# An antibody Fv against a Runella PemK/MazF toxin

Target, a type II toxin-antitoxin PemK/MazF family toxin from Runella: MKVNQRDVVFVHFHLPNGQFKPHPAVVISTNDLYEAEGIYYAVMLSTKQHNPDFMVTLVPNDFNYPTDTTSYAKCQLIIQLNDYDIIKRFGSIKAESLKLIIDKINEVVFGQG

Starting Fv, heavy and light variable domains: VH: EVQLVESGGGLVKPGGSLKLSCAASGFTFSDYAMSWVRQTPEKRLEWVATIDQDGKYKYYPDSVKGRFTISRDNAKNSLYLQMSSLRSEDTAMYYCARRPDDNGLIQLLYYWGQGTSVTVSS VL: EIVLTQSPALMAASPGEKVTITCSVSLSVSEVWLFWYQQKSETSPKPWIYGASDLVSGVPVRFSGSGSGTSYSLTISSMEAEDAATYYCQQSNSRPRTFGGGTKLEIK

In silico complex, binder last:
Amino acid sequence: MKVNQRDVVFVHFHLPNGQFKPHPAVVISTNDLYEAEGIYYAVMLSTKQHNPDFMVTLVPNDFNYPTDTTSYAKCQLIIQLNDYDIIKRFGSIKAESLKLIIDKINEVVFGQG
Amino acid sequence: EVQLVESGGGLVKPGGSLKLSCAASGFTFSDYAMSWVRQTPEKRLEWVATIDQDGKYKYYPDSVKGRFTISRDNAKNSLYLQMSSLRSEDTAMYYCARRPDDNGLIQLLYYWGQGTSVTVSS
Amino acid sequence: EIVLTQSPALMAASPGEKVTITCSVSLSVSEVWLFWYQQKSETSPKPWIYGASDLVSGVPVRFSGSGSGTSYSLTISSMEAEDAATYYCQQSNSRPRTFGGGTKLEIK
Repeated sequence: MKVNQRDVVFVHFHLPNGQFKPHPAVVISTNDLYEAEGIYYAVMLSTKQHNPDFMVTLVPNDFNYPTDTTSYAKCQLIIQLNDYDIIKRFGSIKAESLKLIIDKINEVVFGQG
Repeated sequence: EVQLVESGGGLVKPGGSLKLSCAASGFTFSDYAMSWVRQTPEKRLEWVATIDQDGKYKYYPDSVKGRFTISRDNAKNSLYLQMSSLRSEDTAMYYCARRPDDNGLIQLLYYWGQGTSVTVSS
Repeated sequence: EIVLTQSPALMAASPGEKVTITCSVSLSVSEVWLFWYQQKSETSPKPWIYGASDLVSGVPVRFSGSGSGTSYSLTISSMEAEDAATYYCQQSNSRPRTFGGGTKLEIK
């Protein structure tokens, strides 16, 4: 299914053992990348804060749909997806929240290059 | 096995107060947002309150806002509903409910308790 | 607040008949936030369908859900006696979360 930047999605996530498990994620890549290459990049979401220094907190007000759960964007866990990996779309995060995620990725994944 | 057991219902006069409890077992209570839903004598279902897993965010419809307070004690695996300024239209069966998982995307109310009855009458 | 209107409020069906229950929504909602519950007498509601069309585990395959925007339906392809119950639709697209008034389905 086709989705846009900032969309909150349920995805097929392939485990190293060859199994996969449906998992929540946020699309961070631009729509232009999808139009050009047919791919998305996304960060995985969790309700547990395992590695706080690599995560961005998303409170219910960061979503454009009513949720009652605090979520954590795992900026250390960036995955590549295509249309077939996306099971369902639930809504989106605010643009301000995306900026925090992108800034965290720049800080903890890329750094000075 | 997930179990939710409501208690604290009863007969109260209009303007009175009542505190409902929901005892949770069979899951890690502190991982889940929790809700109260009521069913009127006319069999209408109404959402009453929701509280997030940490007790930081609480949501109410206008019909109960300012009169009802949802709270939780994660150490006791317990959910509460403090009701004040009760009215005859608050007469209902009160259920506590939980979603199927903790990921925040499937907002179906999957597990329901058996309910506790509240009657507001003079 | 989003109002859900169910139709009919009451109906009866013979074993083997096709049953369709409708849920009209006062403002367009995303189908992922449209749910159905089944309730039998003296029991709490049971989860039945989520995301407008996805069956909850254990729900017989004779049930299906469909719809989008402002119009949703629950269908039983062949009525069975155990399907006699009240069915409620519910939306979580916007606060407050709201339920339909219910459709009581009886067996003839």

The site combined a hydrophobic strand surface (Val8, Phe10, Pro24, Phe90, with Lys88 alongside) and loops carrying Thr47 and Lys48, Val59 and Pro60, and Tyr65 through Thr70. Residues are numbered sequentially along each chain, and antibody residues are marked heavy or light.

All structures and binding effects were computed, not measured. Each trial was compared with the parent, the best design up to that point.

## The Thr70, Phe90 and Lys48 contacts

In trial 1, heavy D52N + light W33F was predicted to benefit binding, and became the parent. Heavy Asp52 had only grazed target Asp68 and Thr70, whereas Asn52 hydrogen-bonded to Thr70. Removing a negative charge near Asp68 may have helped, though neither mutation was tested alone. Light Phe33 kept the tryptophan's packing against target Tyr65 and Phe90, while heavy Asp31 lost its salt bridge to target Lys48.

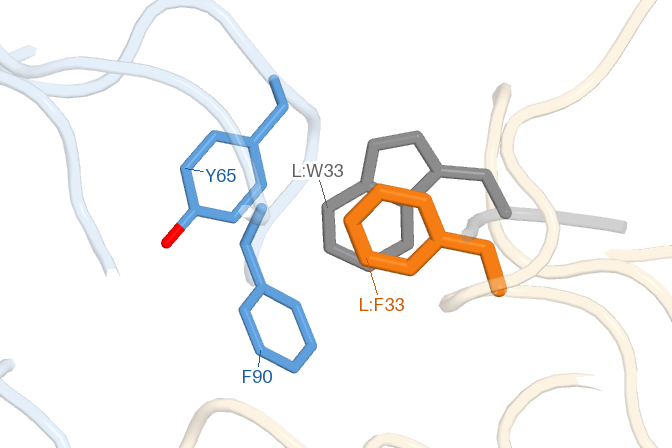
Light W33F beside target Tyr65 and Phe90, with the old side chain gray, the new one orange and target residues blue. Only one of the repeated predictions is pictured each time, with dashes for its possible hydrogen bonds; the text follows the consensus of the predictions, so the two can differ.

In trial 2, heavy D31S + light S94D left the modelled binder no more or less sticky, so the parent stayed. Heavy Ser31 still lay against target Lys48 but lacked the aspartate's backbone hydrogen bond to Thr47. Light residue 94 merely brushed target Pro66 as either serine or aspartate, suggesting a peripheral position.

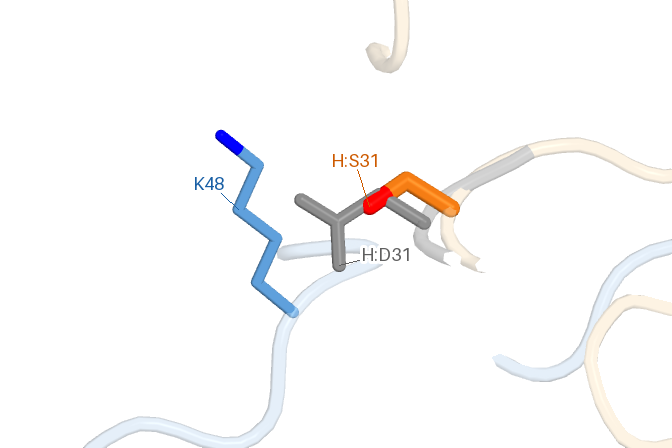
Heavy D31S beside target Lys48.

## CDR-H3 and the Asp68 loop

Trial 3 introduced heavy G104D + light Y50R, which lowered the predicted affinity and was dropped. Where glycine had made little contact, heavy Asp104 pressed against target Pro24, Ser46 and Thr47 and hydrogen-bonded to the Thr47 backbone. However, heavy Arg99 lost its salt bridge to target Asp68, and heavy Asn103 and Ile106 lost packing on Pro24 and Phe10, respectively. Replacing a flexible glycine may have distorted CDR-H3. Light residue 50, in the framework, had no steady contact in either form.

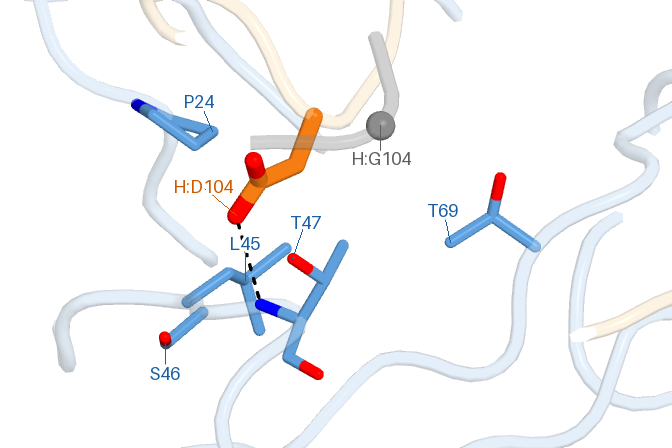
Heavy G104D with target Pro24, Ser46, Thr47 and neighbors.

According to the prediction, the heavy D102A + L105F variant of trial 4 bound about as well as the parent, which was retained. Heavy Ala102 rested on target Thr47 but gave up the aspartate's hydrogen bonds there and its salt bridge to Lys48. Heavy Phe105 reached target Leu45 and Phe63 but left Phe10. New hydrophobic packing may have offset the polar losses.

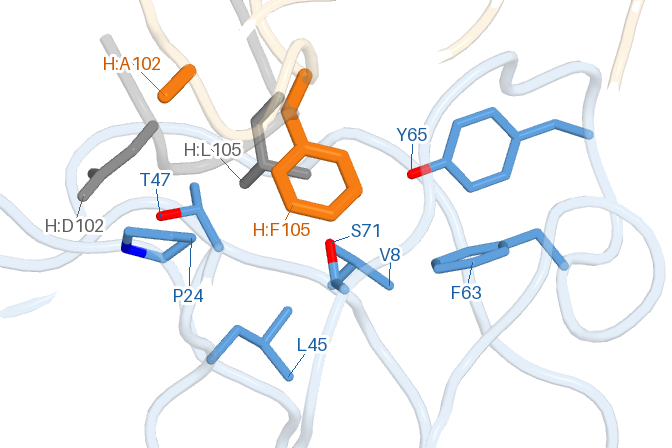
Heavy L105F and D102A with target residues including Pro24, Leu45, Thr47 and Phe63.

In trial 5, light V32M + R97Y was judged likely to harm binding and was discarded. Light Met32 covered target Lys88 and Phe90, as valine had. Light Tyr97 replaced the arginine's salt bridge to target Asp68 with a hydrogen bond. Losing that charge pairing was the more apparent cost, although the mutations were not separated.

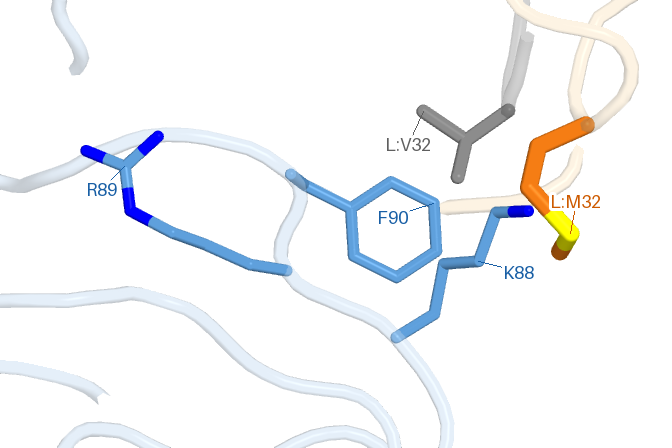
Light V32M beside target Lys88, Arg89 and Phe90.

In trial 6, heavy D101G + light S92F made the modelled binder stickier and was carried forward. Light Ser92 had made no steady contact, but Phe92 packed against target Pro66 and Asp68. Aromatic rings sit well against proline, so this plausibly contributed. Heavy residue 101 stayed off the target, though glycine could have changed the loop's shape. Heavy Gln107 shifted from target Pro66 to Thr67, and heavy Arg99 lost its Asp68 salt bridge.

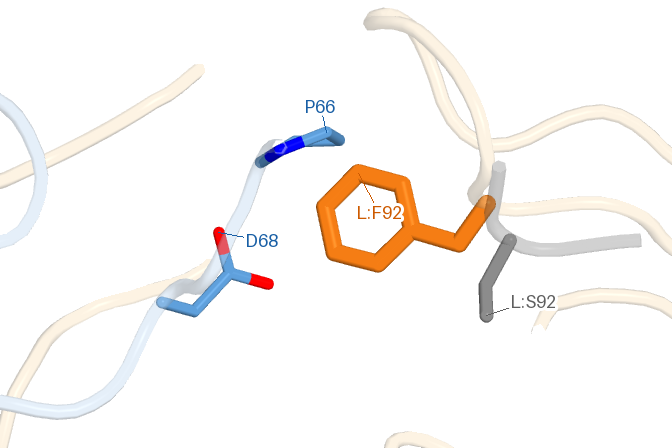
Light S92F beside target Pro66 and Asp68.

Trial 7 brought heavy R99K + L105P, which neither raised nor lowered the predicted affinity appreciably, and the parent stood. Heavy Lys99 preserved the arginine's hydrogen bond to target Thr69. Heavy Pro105 kept target Pro24 and Phe90 but no longer reached Val8 or Phe10, suggesting that partial coverage of this surface could suffice.

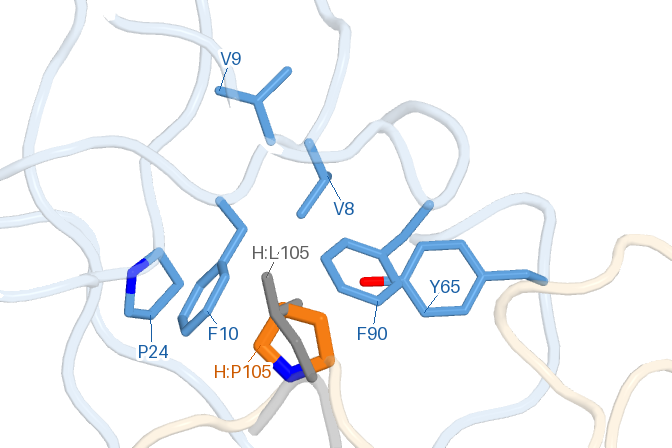
Heavy L105P with target Val8, Phe10, Pro24, Phe90 and neighbors.

## CDR-H2 and the surfaces around Phe90

The trial 8 variant, heavy N52L + heavy Q107F + light G51L + light R95N, was predicted to bind better than the parent and replaced it. Heavy Leu52 traded a hydrogen bond to target Thr70 for packing on Pro60 and Thr69, while neighboring heavy Gln53 gained hydrogen bonds to Thr69 and Thr70. Heavy Phe107 gave up a hydrogen bond to target Thr67 and lay across Thr67, Asp68 and Phe90.

Light Leu51 covered target Phe10 and Phe90, where glycine had only skimmed Lys88. Light Asn95 stayed on target Pro66 but lacked the arginine's polar bonds to Thr67 and Asp68. Greater hydrophobic burial probably outweighed the lost bonds, though no single mutation could be credited.

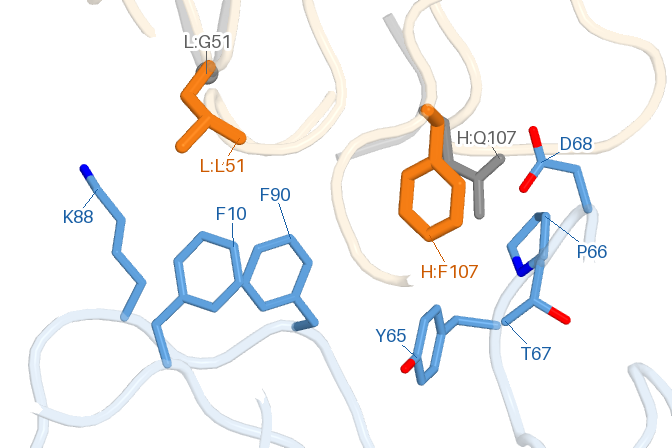
Heavy Q107F and light G51L with target residues including Phe10, Thr67, Asp68 and Phe90.

In trial 9, heavy L52R + Q53N was predicted to be strongly detrimental and was rejected. Heavy Arg52 touched target Asp68 and Thr69 and hydrogen-bonded to Thr70, but left Pro60. Heavy Gln53 had hydrogen-bonded to the backbones of target Thr47 and Thr70 and to the Thr69 and Thr70 side chains, whereas Asn53 held no steady contact. One methylene shorter, its amide probably could not reach that network.

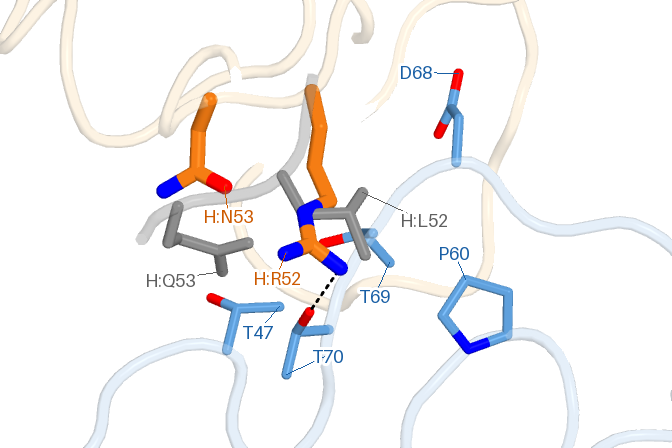
Heavy L52R and Q53N with target Thr47, Pro60, Asp68, Thr69 and Thr70.

In trial 10, light V32T + F92Q rendered the modelled binder far less sticky and was set aside. Light Thr32 kept the valine's contacts with target Lys88 and Phe90. Light Gln92 only grazed target Pro66, where the phenylalanine had spanned Pro66, Thr67 and Asp68. Heavy Phe107 also lost target Phe90, and light Glu31 its salt bridge to Lys88. Together with trial 6, this pointed to the value of the ring at light 92.

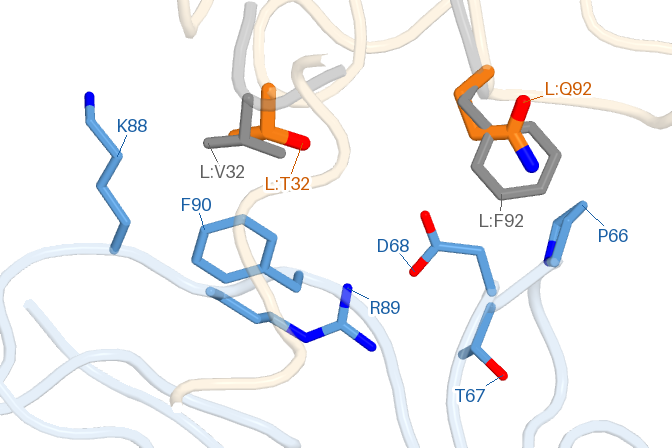
Light V32T and F92Q with target Pro66 through Asp68 and Lys88 through Phe90.

## The CDR3 loops and the threonine contacts

Trial 11 combined heavy R99K + heavy D102P + heavy L105V + light N93P. Predicted affinity fell sharply, and the parent remained. In the parent, heavy Arg99 paired with target Asp68, heavy Asp102 contacted Thr47 and Lys48, heavy Leu105 covered Val8, Pro24 and Phe90, and light Asn93 brushed Pro66. The variant had no reliable bound model, so contacts could not explain the result. Proline restricts the backbone and may have disturbed both CDR3 loops.

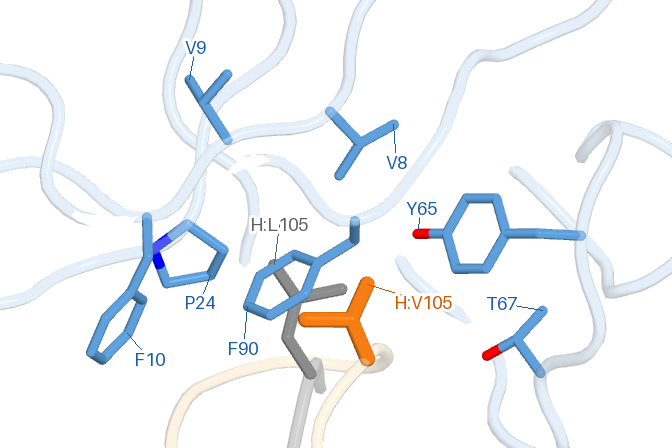
Heavy L105V with target Val8, Pro24, Phe90 and neighbors.

According to the prediction, heavy L105F + light N95S in trial 12 bound worse than the parent, so it was not kept. Heavy Phe105 again reached target Leu45 and Phe63, this time leaving Val8, while heavy Gln53 and Asp102 lost hydrogen bonds to target Thr47. Light Ser95 largely withdrew from target Pro66. Since Phe105 had appeared in a neutral pair in trial 4, the serine or the changed surroundings may have mattered.

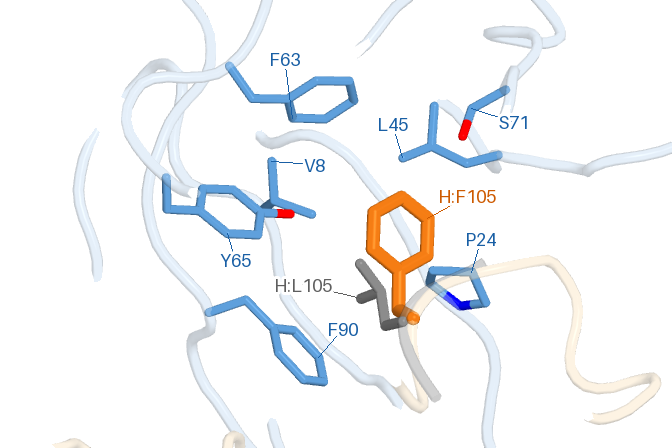
Heavy L105F with target residues including Val8, Leu45, Phe63 and Phe90.

In trial 13, heavy D102Y + light R97V was expected to be very damaging to binding and was discarded. It replaced the aspartate facing target Thr47 and Lys48 with a bulky ring and removed the arginine paired with Asp68. No bound arrangement was predicted with confidence, leaving the cause uncertain, but replacing light Arg97 had also accompanied a decline in trial 5.

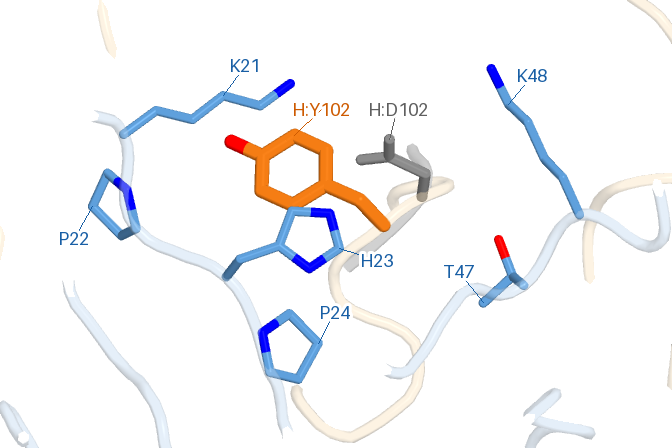
Heavy D102Y with target Pro22, Pro24, Thr47, Lys48 and neighbors.

In trial 14, heavy Q53Y + R99K made the modelled binder much less sticky, leaving the parent in place. Heavy Tyr53 lay on target Thr70 and hydrogen-bonded to Tyr72, but lost the glutamine's threonine network. Heavy Lys99 kept the salt bridge to target Asp68 and had been tolerated in trial 7, making the loss of heavy Gln53 the likelier cause.

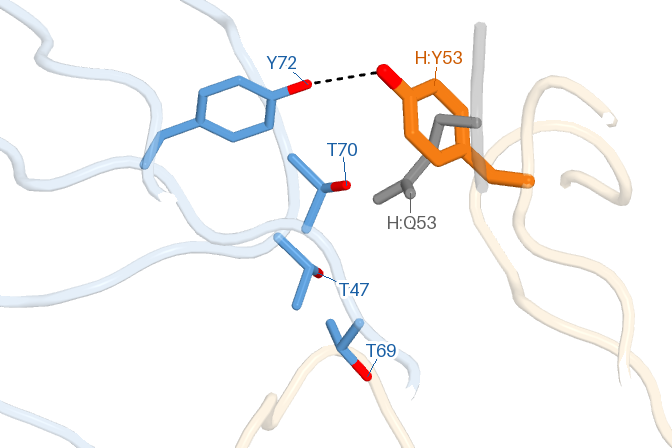
Heavy Q53Y with target Thr47, Thr69, Thr70 and Tyr72.

## The whole interface

The best design came from trial 8. It carried heavy D52L + D101G + Q107F and light W33F + G51L + S92F + R95N, and was predicted to bind far better than the start, with a confidently modelled interface.

Final Fv: VH: EVQLVESGGGLVKPGGSLKLSCAASGFTFSDYAMSWVRQTPEKRLEWVATILQDGKYKYYPDSVKGRFTISRDNAKNSLYLQMSSLRSEDTAMYYCARRPGDNGLIFLLYYWGQGTSVTVSS VL: EIVLTQSPALMAASPGEKVTITCSVSLSVSEVFLFWYQQKSETSPKPWIYLASDLVSGVPVRFSGSGSGTSYSLTISSMEAEDAATYYCQQFNSNPRTFGGGTKLEIK

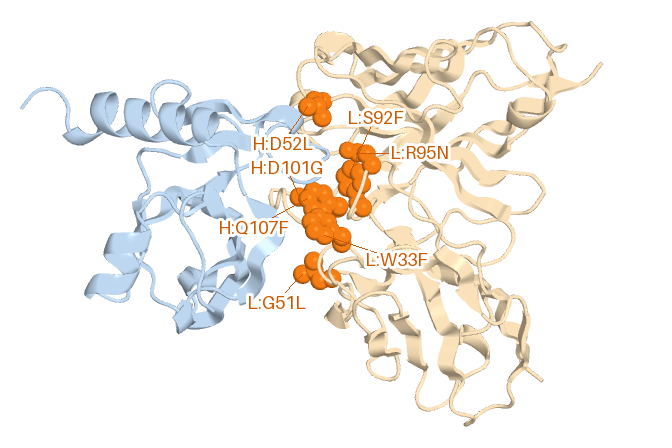
The final complex, with the target pale blue, the binder pale orange and side chains that differ from the start as orange spheres.

The predictions favored hydrophobic cover for target Phe10, Pro24 and Phe90, supplied by heavy Leu105, Ile106 and Phe107 and light Val32, Phe33 and Leu51. They also favored an aromatic ring at light 92 against target Pro66, and leucine at heavy 52 against Pro60 and Thr69. The main polar anchors appeared to be heavy Gln53, long enough to link target Thr47, Thr69 and Thr70, and light Arg97, which joined heavy Arg99 in pairing with Asp68.

Changes to avoid, all inferred from combined mutations, included shortening or enlarging heavy Gln53, removing the charge at light 97 or the ring at light 92, replacing heavy Gly104 with aspartate, and placing proline or tyrosine at heavy 102.